# Side-chain substitutions in a minibinder for a DUF1877 family protein

The target is a DUF1877 family protein from Actinomycetes, possibly a single domain of it: MLGVHFAVTAVQEKAWDAIHRCLTGGTLDPDAGEYPLSHAVAGGRHLHEEYYVVYVTAAEVRDVAAALRGVDRAWLRTRFDAIDDPDYAGAGDDGDFEYTWTNLADLRAFYDRAAAAGRAVVFTAT

The starting binder has 63 residues: NGKFYYILAPGEPEISKLPKDKPPKKAYEKLKGMEKASPEERAKARKALEEALKKYGLKVVPQ

Here is the predicted structure of the unmutated complex.
Amino acid sequence: MLGVHFAVTAVQEKAWDAIHRCLTGGTLDPDAGEYPLSHAVAGGRHLHEEYYVVYVTAAEVRDVAAALRGVDRAWLRTRFDAIDDPDYAGAGDDGDFEYTWTNLADLRAFYDRAAAAGRAVVFTAT
Amino acid sequence: NGKFYYILAPGEPEISKLPKDKPPKKAYEKLKGMEKASPEERAKARKALEEALKKYGLKVVPQ
Repeated sequence: MLGVHFAVTAVQEKAWDAIHRCLTGGTLDPDAGEYPLSHAVAGGRHLHEEYYVVYVTAAEVRDVAAALRGVDRAWLRTRFDAIDDPDYAGAGDDGDFEYTWTNLADLRAFYDRAAAAGRAVVFTAT
Repeated sequence: NGKFYYILAPGEPEISKLPKDKPPKKAYEKLKGMEKASPEERAKARKALEEALKKYGLKVVPQ
């Protein structure tokens, strides 16, 4: 057993861009969408003035985890197919969708574990 | 290049006072540009995470 109060897992992937767009309104605008899905990737409280470091509190993590359970494959496919922002760099094809879905499923599992352990979450791009 | 970390929440009282829904402009521009960022700029982003964690007394366990 780890003798620490932190969860260890960081989800490393390039799919965060597509996921945020699907969960909110099709763009990377961090003010887009509605709580709690807006906080799954880029929404939250900012911890740094020059680099993107965003914090979701333990209480908010529970809300996000609950909302992500409602995101199934068909729901995500509909949102993915609706991305029409020219700034989206992904291919937008079936392979891009499968990659996005696989990573969304991983993110949902990550949030479930964080919620169960009473943890907050930080997202950053590096 | 996106990373999610589990955080112990000993610093949450201070963080709960921070505004939501209003990223600093520089941070948002960095987010949009990180896909094409140089190794040096990515290292600065990793350092910014470390600075934020230290400032608020937050702890993660490295991968």

The site centres on the target's strand from Ala120 to Ala125, with which the binder's strand pairs. Beside it, binder Phe4 meets the hydrophobic target residues Val41, Leu107, Phe110 and Phe123. The binder's helices and loops wrap around the target's Arg45 to Tyr52 segment.

All structures and outcomes here are computed, and none has been measured. Each candidate is built on, and compared with, the incumbent, the best design so far. Substituted residues belong to the binder, and their contact partners to the target.

## 1. N1Y/E41K/E51D/Y56I

Asn1 hydrogen-bonds to target Glu13, Trp16 and Thr126, Glu41 to Tyr51, and Glu51 to His48, while Tyr56 rests on Leu47. The substitutions are predicted to destabilize the complex. All those hydrogen bonds disappear, Ile56 only grazes Leu47, and the binder shifts. The cost may be spread over several positions.

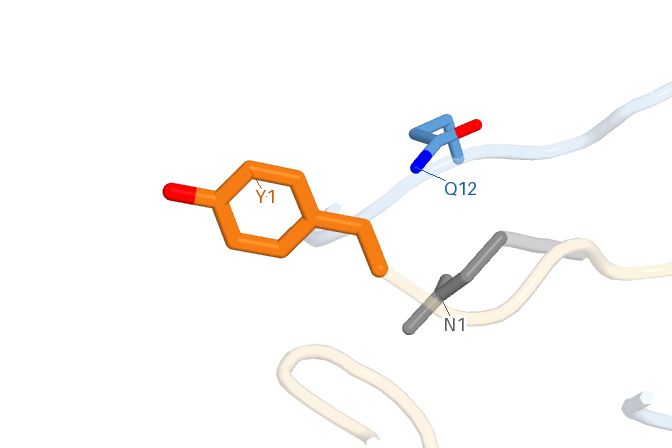
N1Y near target Gln12, with the old binder overlaid on the new pose (old side chain gray, new orange, target blue). Throughout, dashed lines are the polar contacts of just the one model drawn; the discussion ignores those that don't recur across predictions.

## 2. K3S/Y5L

Lys3 and Tyr5 pair through their backbones with target Thr124 and Val122, and Tyr5 packs against both. Predicted stability is about unchanged. The binder moves, pairing instead with target Phe6 and Val4, while Leu5 reaches Phe110 and Phe123. These contacts may compensate for those that binder Phe4 loses.

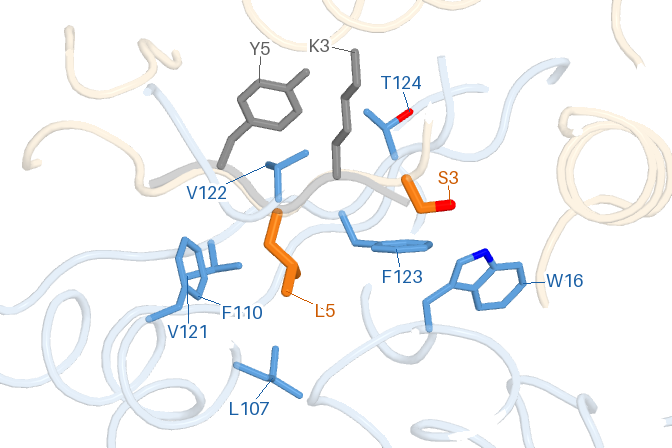
K3S/Y5L with target Trp16, Phe110 and Phe123.

## 3. K20E/A45V

Lys20 lies against the similarly charged target Arg45, and Ala45 touches Tyr51 and Thr126. By the model, binding is about as likely as before. Val45 keeps both contacts. Glu20 forms a salt bridge with Arg45 but sits near target Glu60, perhaps trading one repulsion for another.

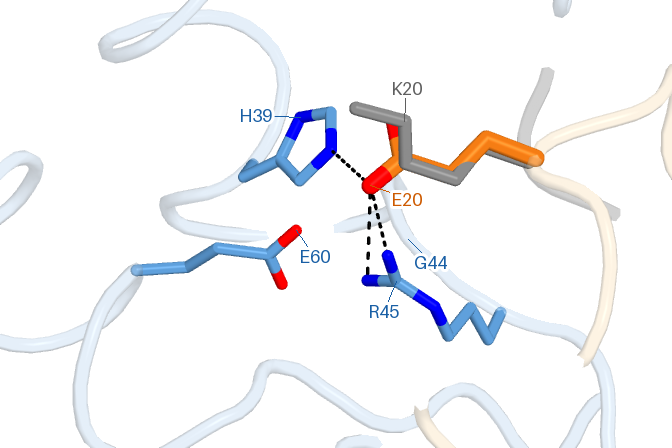
K20E among target His39, Arg45 and Glu60.

## 4. N1M/E12W/L18Q/A52P

Asn1 anchors the terminus, Glu12 contacts target Thr57 and Ala58, Leu18 packs on Arg45, and Ala52 on Leu47. This candidate is much less likely to bind, by the model. The pose changes, Met1 has no stable partner, Trp12 moves to Tyr55, and Gln18 retains only a backbone bond. Proline may also strain the third helix.

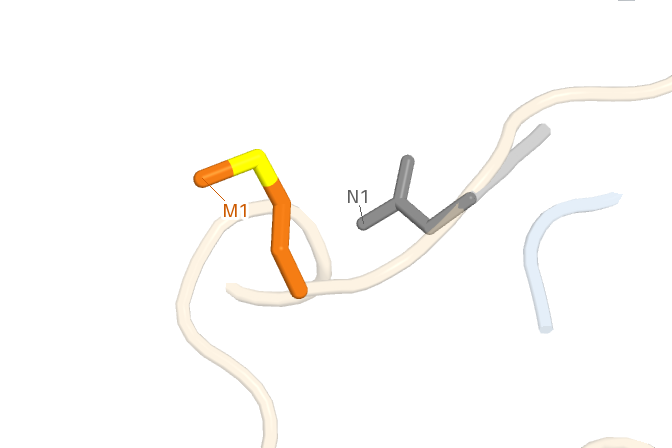
N1M, with the old binder overlaid on the new pose and no target residue near enough to draw.

## 5. K20A/K59M

Lys20 leans on target Arg45, whereas Lys59 has no lasting contact. The pair is predicted to destabilize the complex severely. The binder cannot be placed reliably, so no contacts explain the result. Since glutamate is tolerated at position 20, side-chain length may matter more than charge, although K59M could be responsible.

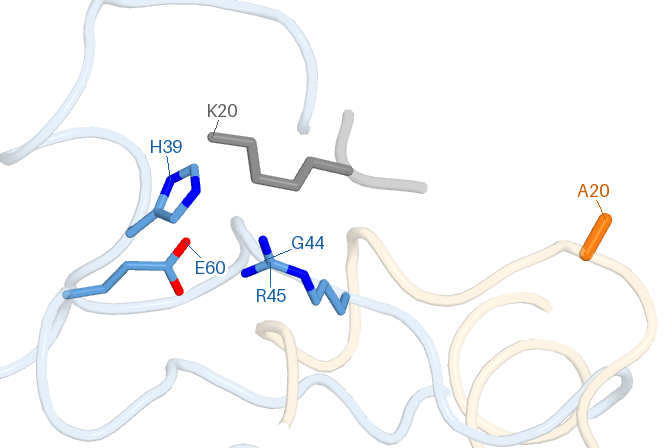
K20A with target His39, Arg45 and Glu60, the variant overlaid on the earlier pose.

## 6. D21N/Y28F

Asp21 sits near the negative target Asp31, and Tyr28 packs against Leu28 and Pro30. These substitutions are predicted to stabilize the complex, and the candidate becomes the incumbent. Asn21 hydrogen-bonds to the backbone of target Gly44, while Phe28 preserves the ring's contacts. Relief of charge repulsion is a plausible cause, though neither substitution is tried alone.

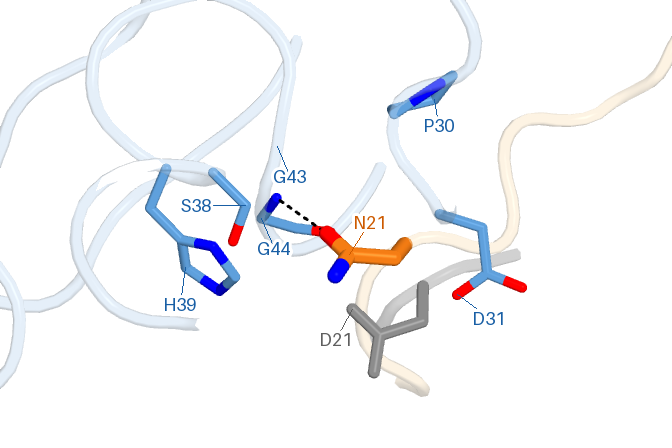
D21N beside target Asp31 and Gly44.

## 7. P24K/L31K/E41V/Q63M

Pro24 touches target His46 and Glu49; Leu31 packs among Trp16, Tyr52 and Phe123; Glu41 bonds to Tyr51; and Gln63 touches Val4. Binding becomes far less likely, by the model. Lys31 loses Trp16 and Phe123, Lys24 and Val41 keep only glancing contacts, and Met63 moves to Arg113. A charge probably suits the aromatic cluster poorly.

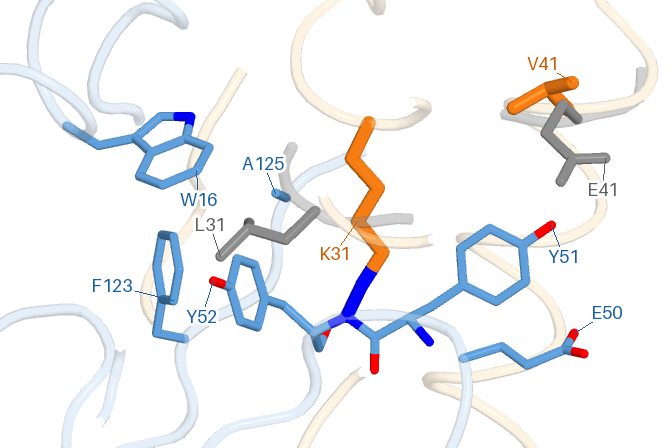
L31K/E41V with target Trp16, Tyr51, Tyr52 and Phe123.

## 8. Y6E/S16E

Tyr6 packs against target Phe110, Arg113, Ala114 and Arg119, hydrogen-bonding to the first two, while Ser16 brushes Arg45. The model makes this candidate more likely to bind, and both substitutions are kept. Glu6 gives up the hydrogen bonds but forms a salt bridge with Arg119, while Glu16 remains peripheral. Charge complementarity with this arginine-rich surface probably contributes.

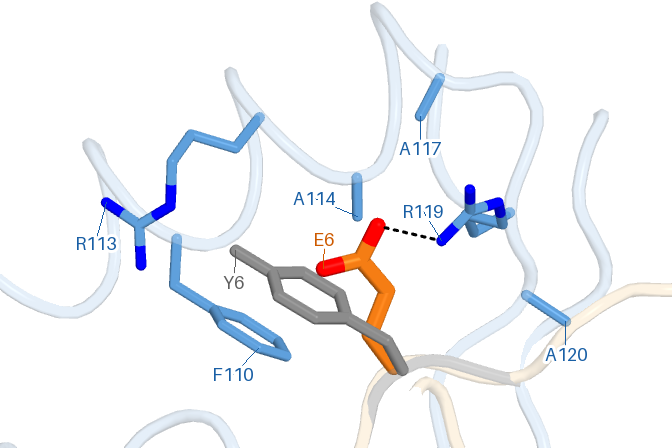
Y6E with target Phe110, Arg113 and Arg119.

## 9. L8I/G11N/P13A/V60I

Leu8 packs against target Arg119, and Gly11, Pro13 and Val60 have no regular partner. The set is predicted to stabilize the complex and passes into the incumbent. Ile8 keeps its contact, and the other three stay off the interface. Binder Asn1 regains a bond to target Trp16, and binder Lys20 packs on His39 and Arg45, but the contacts offer no clear explanation.

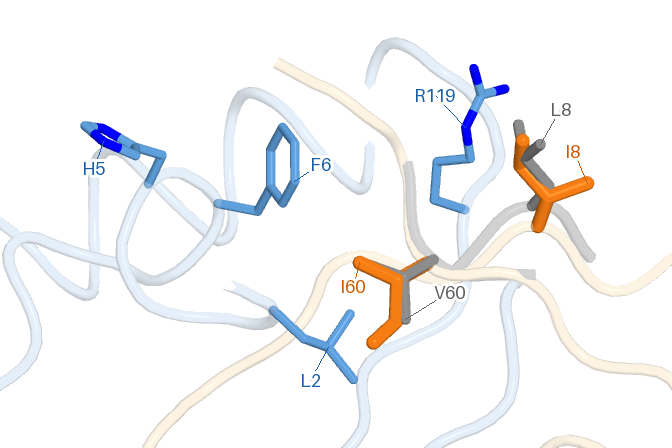
L8I/V60I with target His5, Phe6 and Arg119.

## 10. F4M/E35D

Phe4 occupies the hydrophobic pocket of target Val41, Leu107, Phe110 and Phe123, and Glu35 skims Lys14. The predicted effect on stability is negligible. Met4 exchanges Val41 for Tyr111, and Asp35 loses contact. The pocket apparently accepts a flexible nonpolar chain in place of a ring.

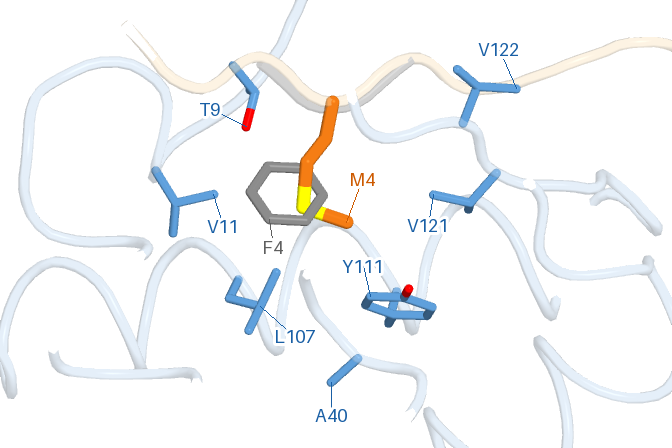
F4M with target Leu107 and Tyr111.

## 11. K3S/F4Y

Lys3 pairs with target Thr124, next to the pocket-filling Phe4. The candidate is as likely to bind as the incumbent, by the model. Ser3 preserves the pairing, which uses only backbone atoms. Tyr4 loses Val41 but holds the other three pocket residues, suggesting room for a hydroxyl.

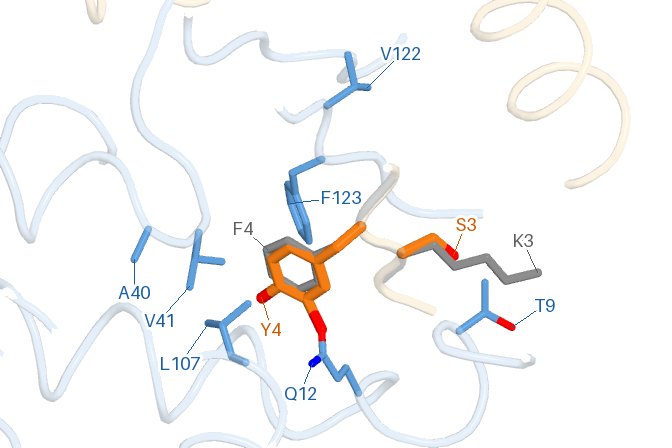
K3S/F4Y with target Val41, Leu107 and Phe123.

## 12. Y5G/P19S/L31M/E35K

Tyr5 pairs with target Val122 and covers Thr124, and Leu31 sits in the aromatic cluster. Pro19 lightly touches Gly44 and Arg45, as Glu35 does Lys14. Destabilization of the complex is predicted. Gly5 keeps the backbone bond without the packing, Met31 trades Phe123 for Ala125, and Ser19 and Lys35 stay marginal. Glycine's flexibility may also loosen the strand.

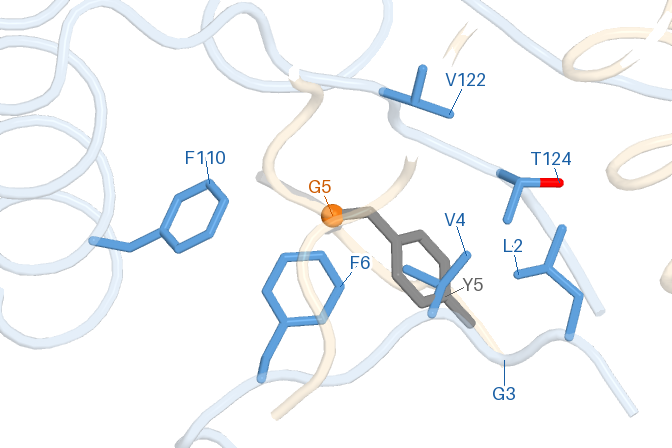
Y5G with target Val122 and Thr124.

## 13. K3S/I7L

Lys3 pairs with target Thr124, and Ile7 pairs with Ala120 while packing on Ala120, Val121 and Val122. The model finds no real change in stability. Both pairings survive, and Leu7 swaps Val121 for Tyr55. Either aliphatic side chain seems adequate here.

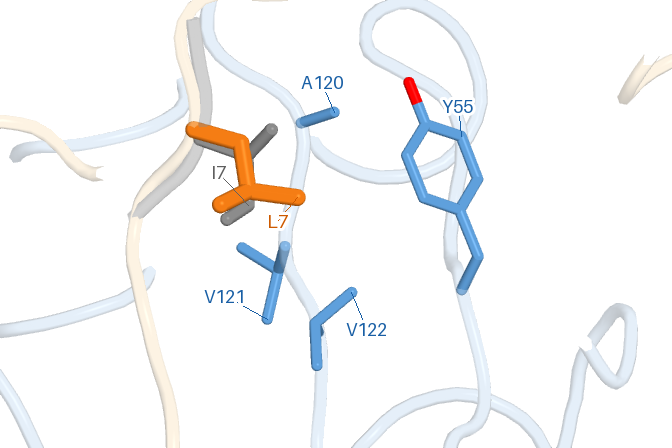
I7L with target Tyr55, Ala120, Val121 and Val122.

## 14. Y5Q/R42V

Tyr5 lies over target Thr124, and Arg42 against Thr126. This candidate is less likely to bind, by the model. Gln5 retains its backbone bond to Val122 but no packing, and Val42 hardly reaches Thr126. Together with the glycine and leucine variants, this suggests that position 5 benefits from hydrophobic bulk.

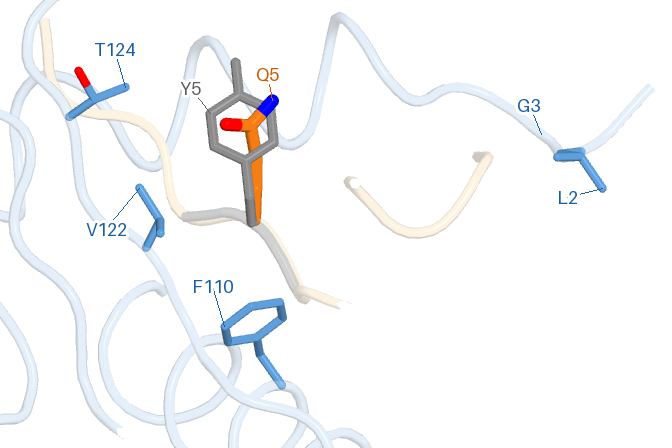
Y5Q with target Val122 and Thr124.

## 15. E16Q/P19E

Glu16 grazes target Arg45 and Thr57, and Pro19 grazes Gly44 and Arg45. Predicted stability holds level. Both replacements make the same faint contacts, so moving the negative charge between these peripheral positions appears to matter little.

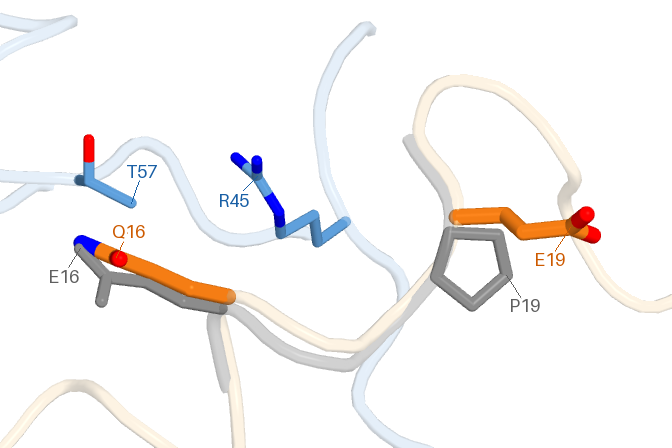
E16Q/P19E near target Arg45 and Thr57.

## 16. F4R/I15L/L31V/Y56R

Phe4 and Leu31 fill their hydrophobic sites, Ile15 packs on target Arg45, Leu47 and Tyr55, and Tyr56 on Leu47. A large destabilization of the complex is predicted. Arg4 gains a salt bridge with Glu13 and Arg56 a hydrogen bond to Leu47, but Leu15 keeps only Tyr55 and Val31 loses Phe123. The polar gains probably cannot repay lost packing and a charge in the pocket.

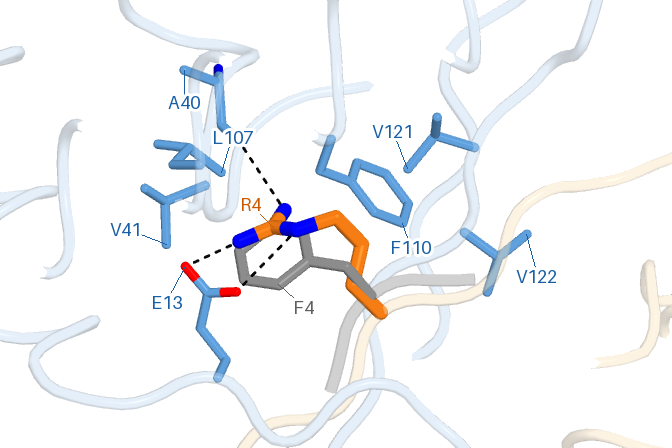
F4R with target Glu13, Leu107 and Phe110.

## 17. Y5K/A9I/E12R/R46H

Tyr5 contacts target Val122 and Thr124, Ala9 brushes Tyr55, Glu12 hydrogen-bonds to Tyr55 and Ala58, and Arg46 touches Thr126. By the model, the chance of binding falls sharply. His46 keeps its partner, but the binder is displaced: Lys5 pairs with target Val8, and Ile9 and Arg12 meet Val4. Losing the original strand pairing and the Glu12 bonds probably both contribute.

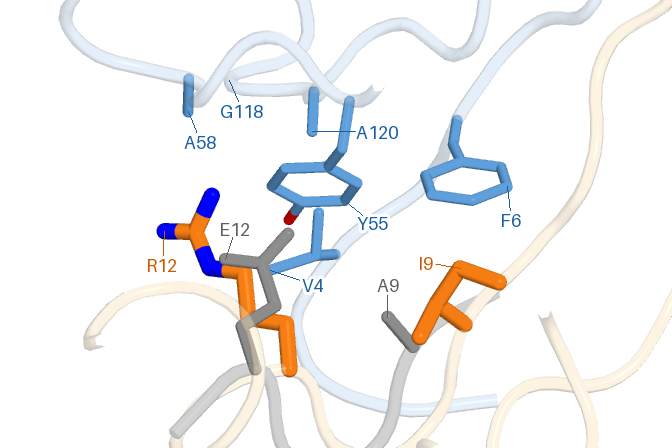
A9I/E12R with target Val4, Tyr55 and Ala58, the old binder overlaid on the new pose.

## 18. K3H/P24R

Lys3 pairs with target Thr124, and Pro24 rests on His46 and Glu49. The substitutions are predicted to neither stabilize nor destabilize the complex appreciably. His3 maintains the pairing, and Arg24 touches only Glu49. This tolerance suggests that P24K was not the main liability in candidate 7.

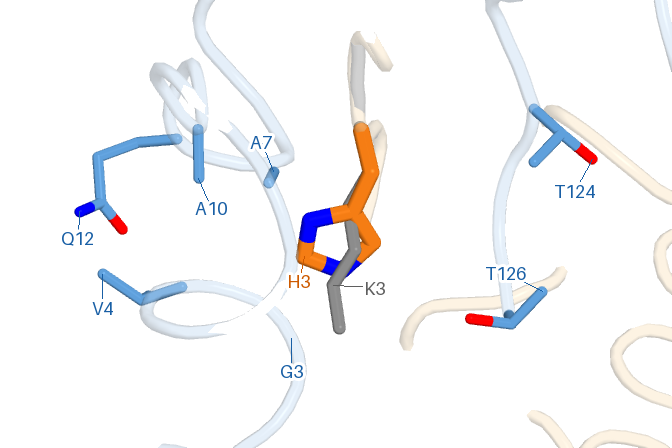
K3H with target Thr124 and Thr126.

## 19. N1M/K32I/R42T/K44L

Asn1 bonds to target Trp16 and Thr126, Lys32 skims Leu28, Arg42 packs on Thr126, and Lys44 on Tyr51. The modelled likelihood of binding stays about the same. Met1 makes backbone bonds to Glu13 and Thr126, Ile32 and Leu44 keep their partners, and Thr42 largely withdraws. The side chains of Asn1 and Arg42 therefore seem dispensable.

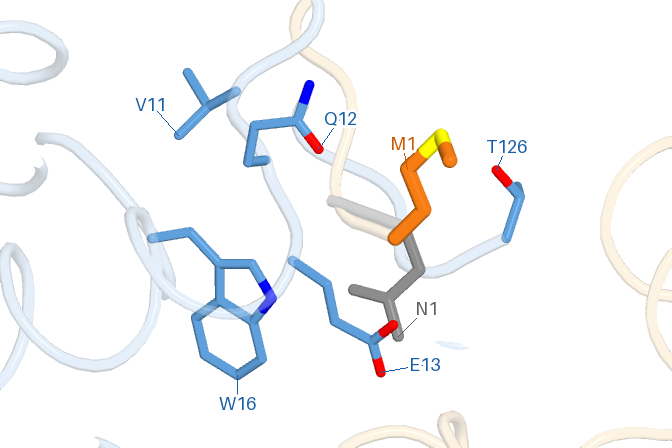
N1M with target Glu13, Trp16 and Thr126.

## What the target wants from a binder

The best design is candidate 9, which carries Y6E/L8I/G11N/P13A/S16E/D21N/Y28F/V60I. By the model, it is far more likely to bind than the starting design, and its interface is predicted with confidence.

Its sequence is: NGKFYEIIAPNEAEIEKLPKNKPPKKAFEKLKGMEKASPEERAKARKALEEALKKYGLKIVPQ

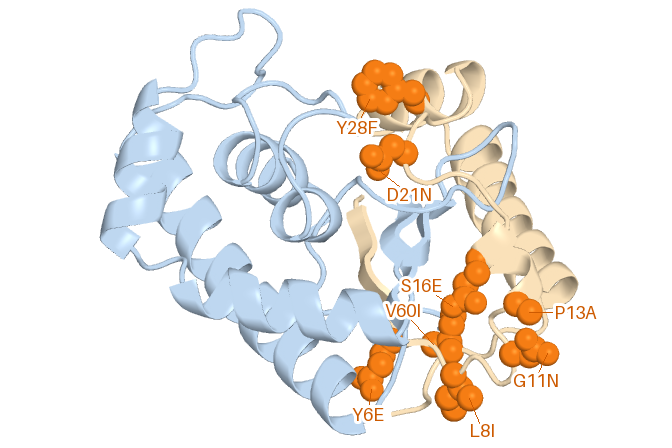
The final complex, with the target pale blue, the binder pale orange and the substituted side chains as orange spheres.

The predictions favor a binder strand whose residues 3, 5 and 7 pair with target Thr124, Val122 and Ala120. Position 3 accepts varied side chains, whereas positions 4 (Phe, Met or Tyr), 5 (Tyr, or Leu in another pose) and 7 (Ile or Leu) do best with hydrophobic bulk. Beyond the strand, they favor retaining Ile15 against target Leu47 and Tyr55, Leu31 against Trp16, Tyr52 and Phe123, and the helical packing around Tyr51.

Among polar residues, the favored choices are glutamate at 6 beside target Arg119, neutral asparagine at 21 near Asp31 and Gly44, and the hydrogen-bonding glutamates at 12 and 41. The predictions argue against positive charge at 4 or 31, glycine or polar residues at 5, and possibly shortening residue 20. Because every candidate combines substitutions, these preferences for individual positions remain inferences.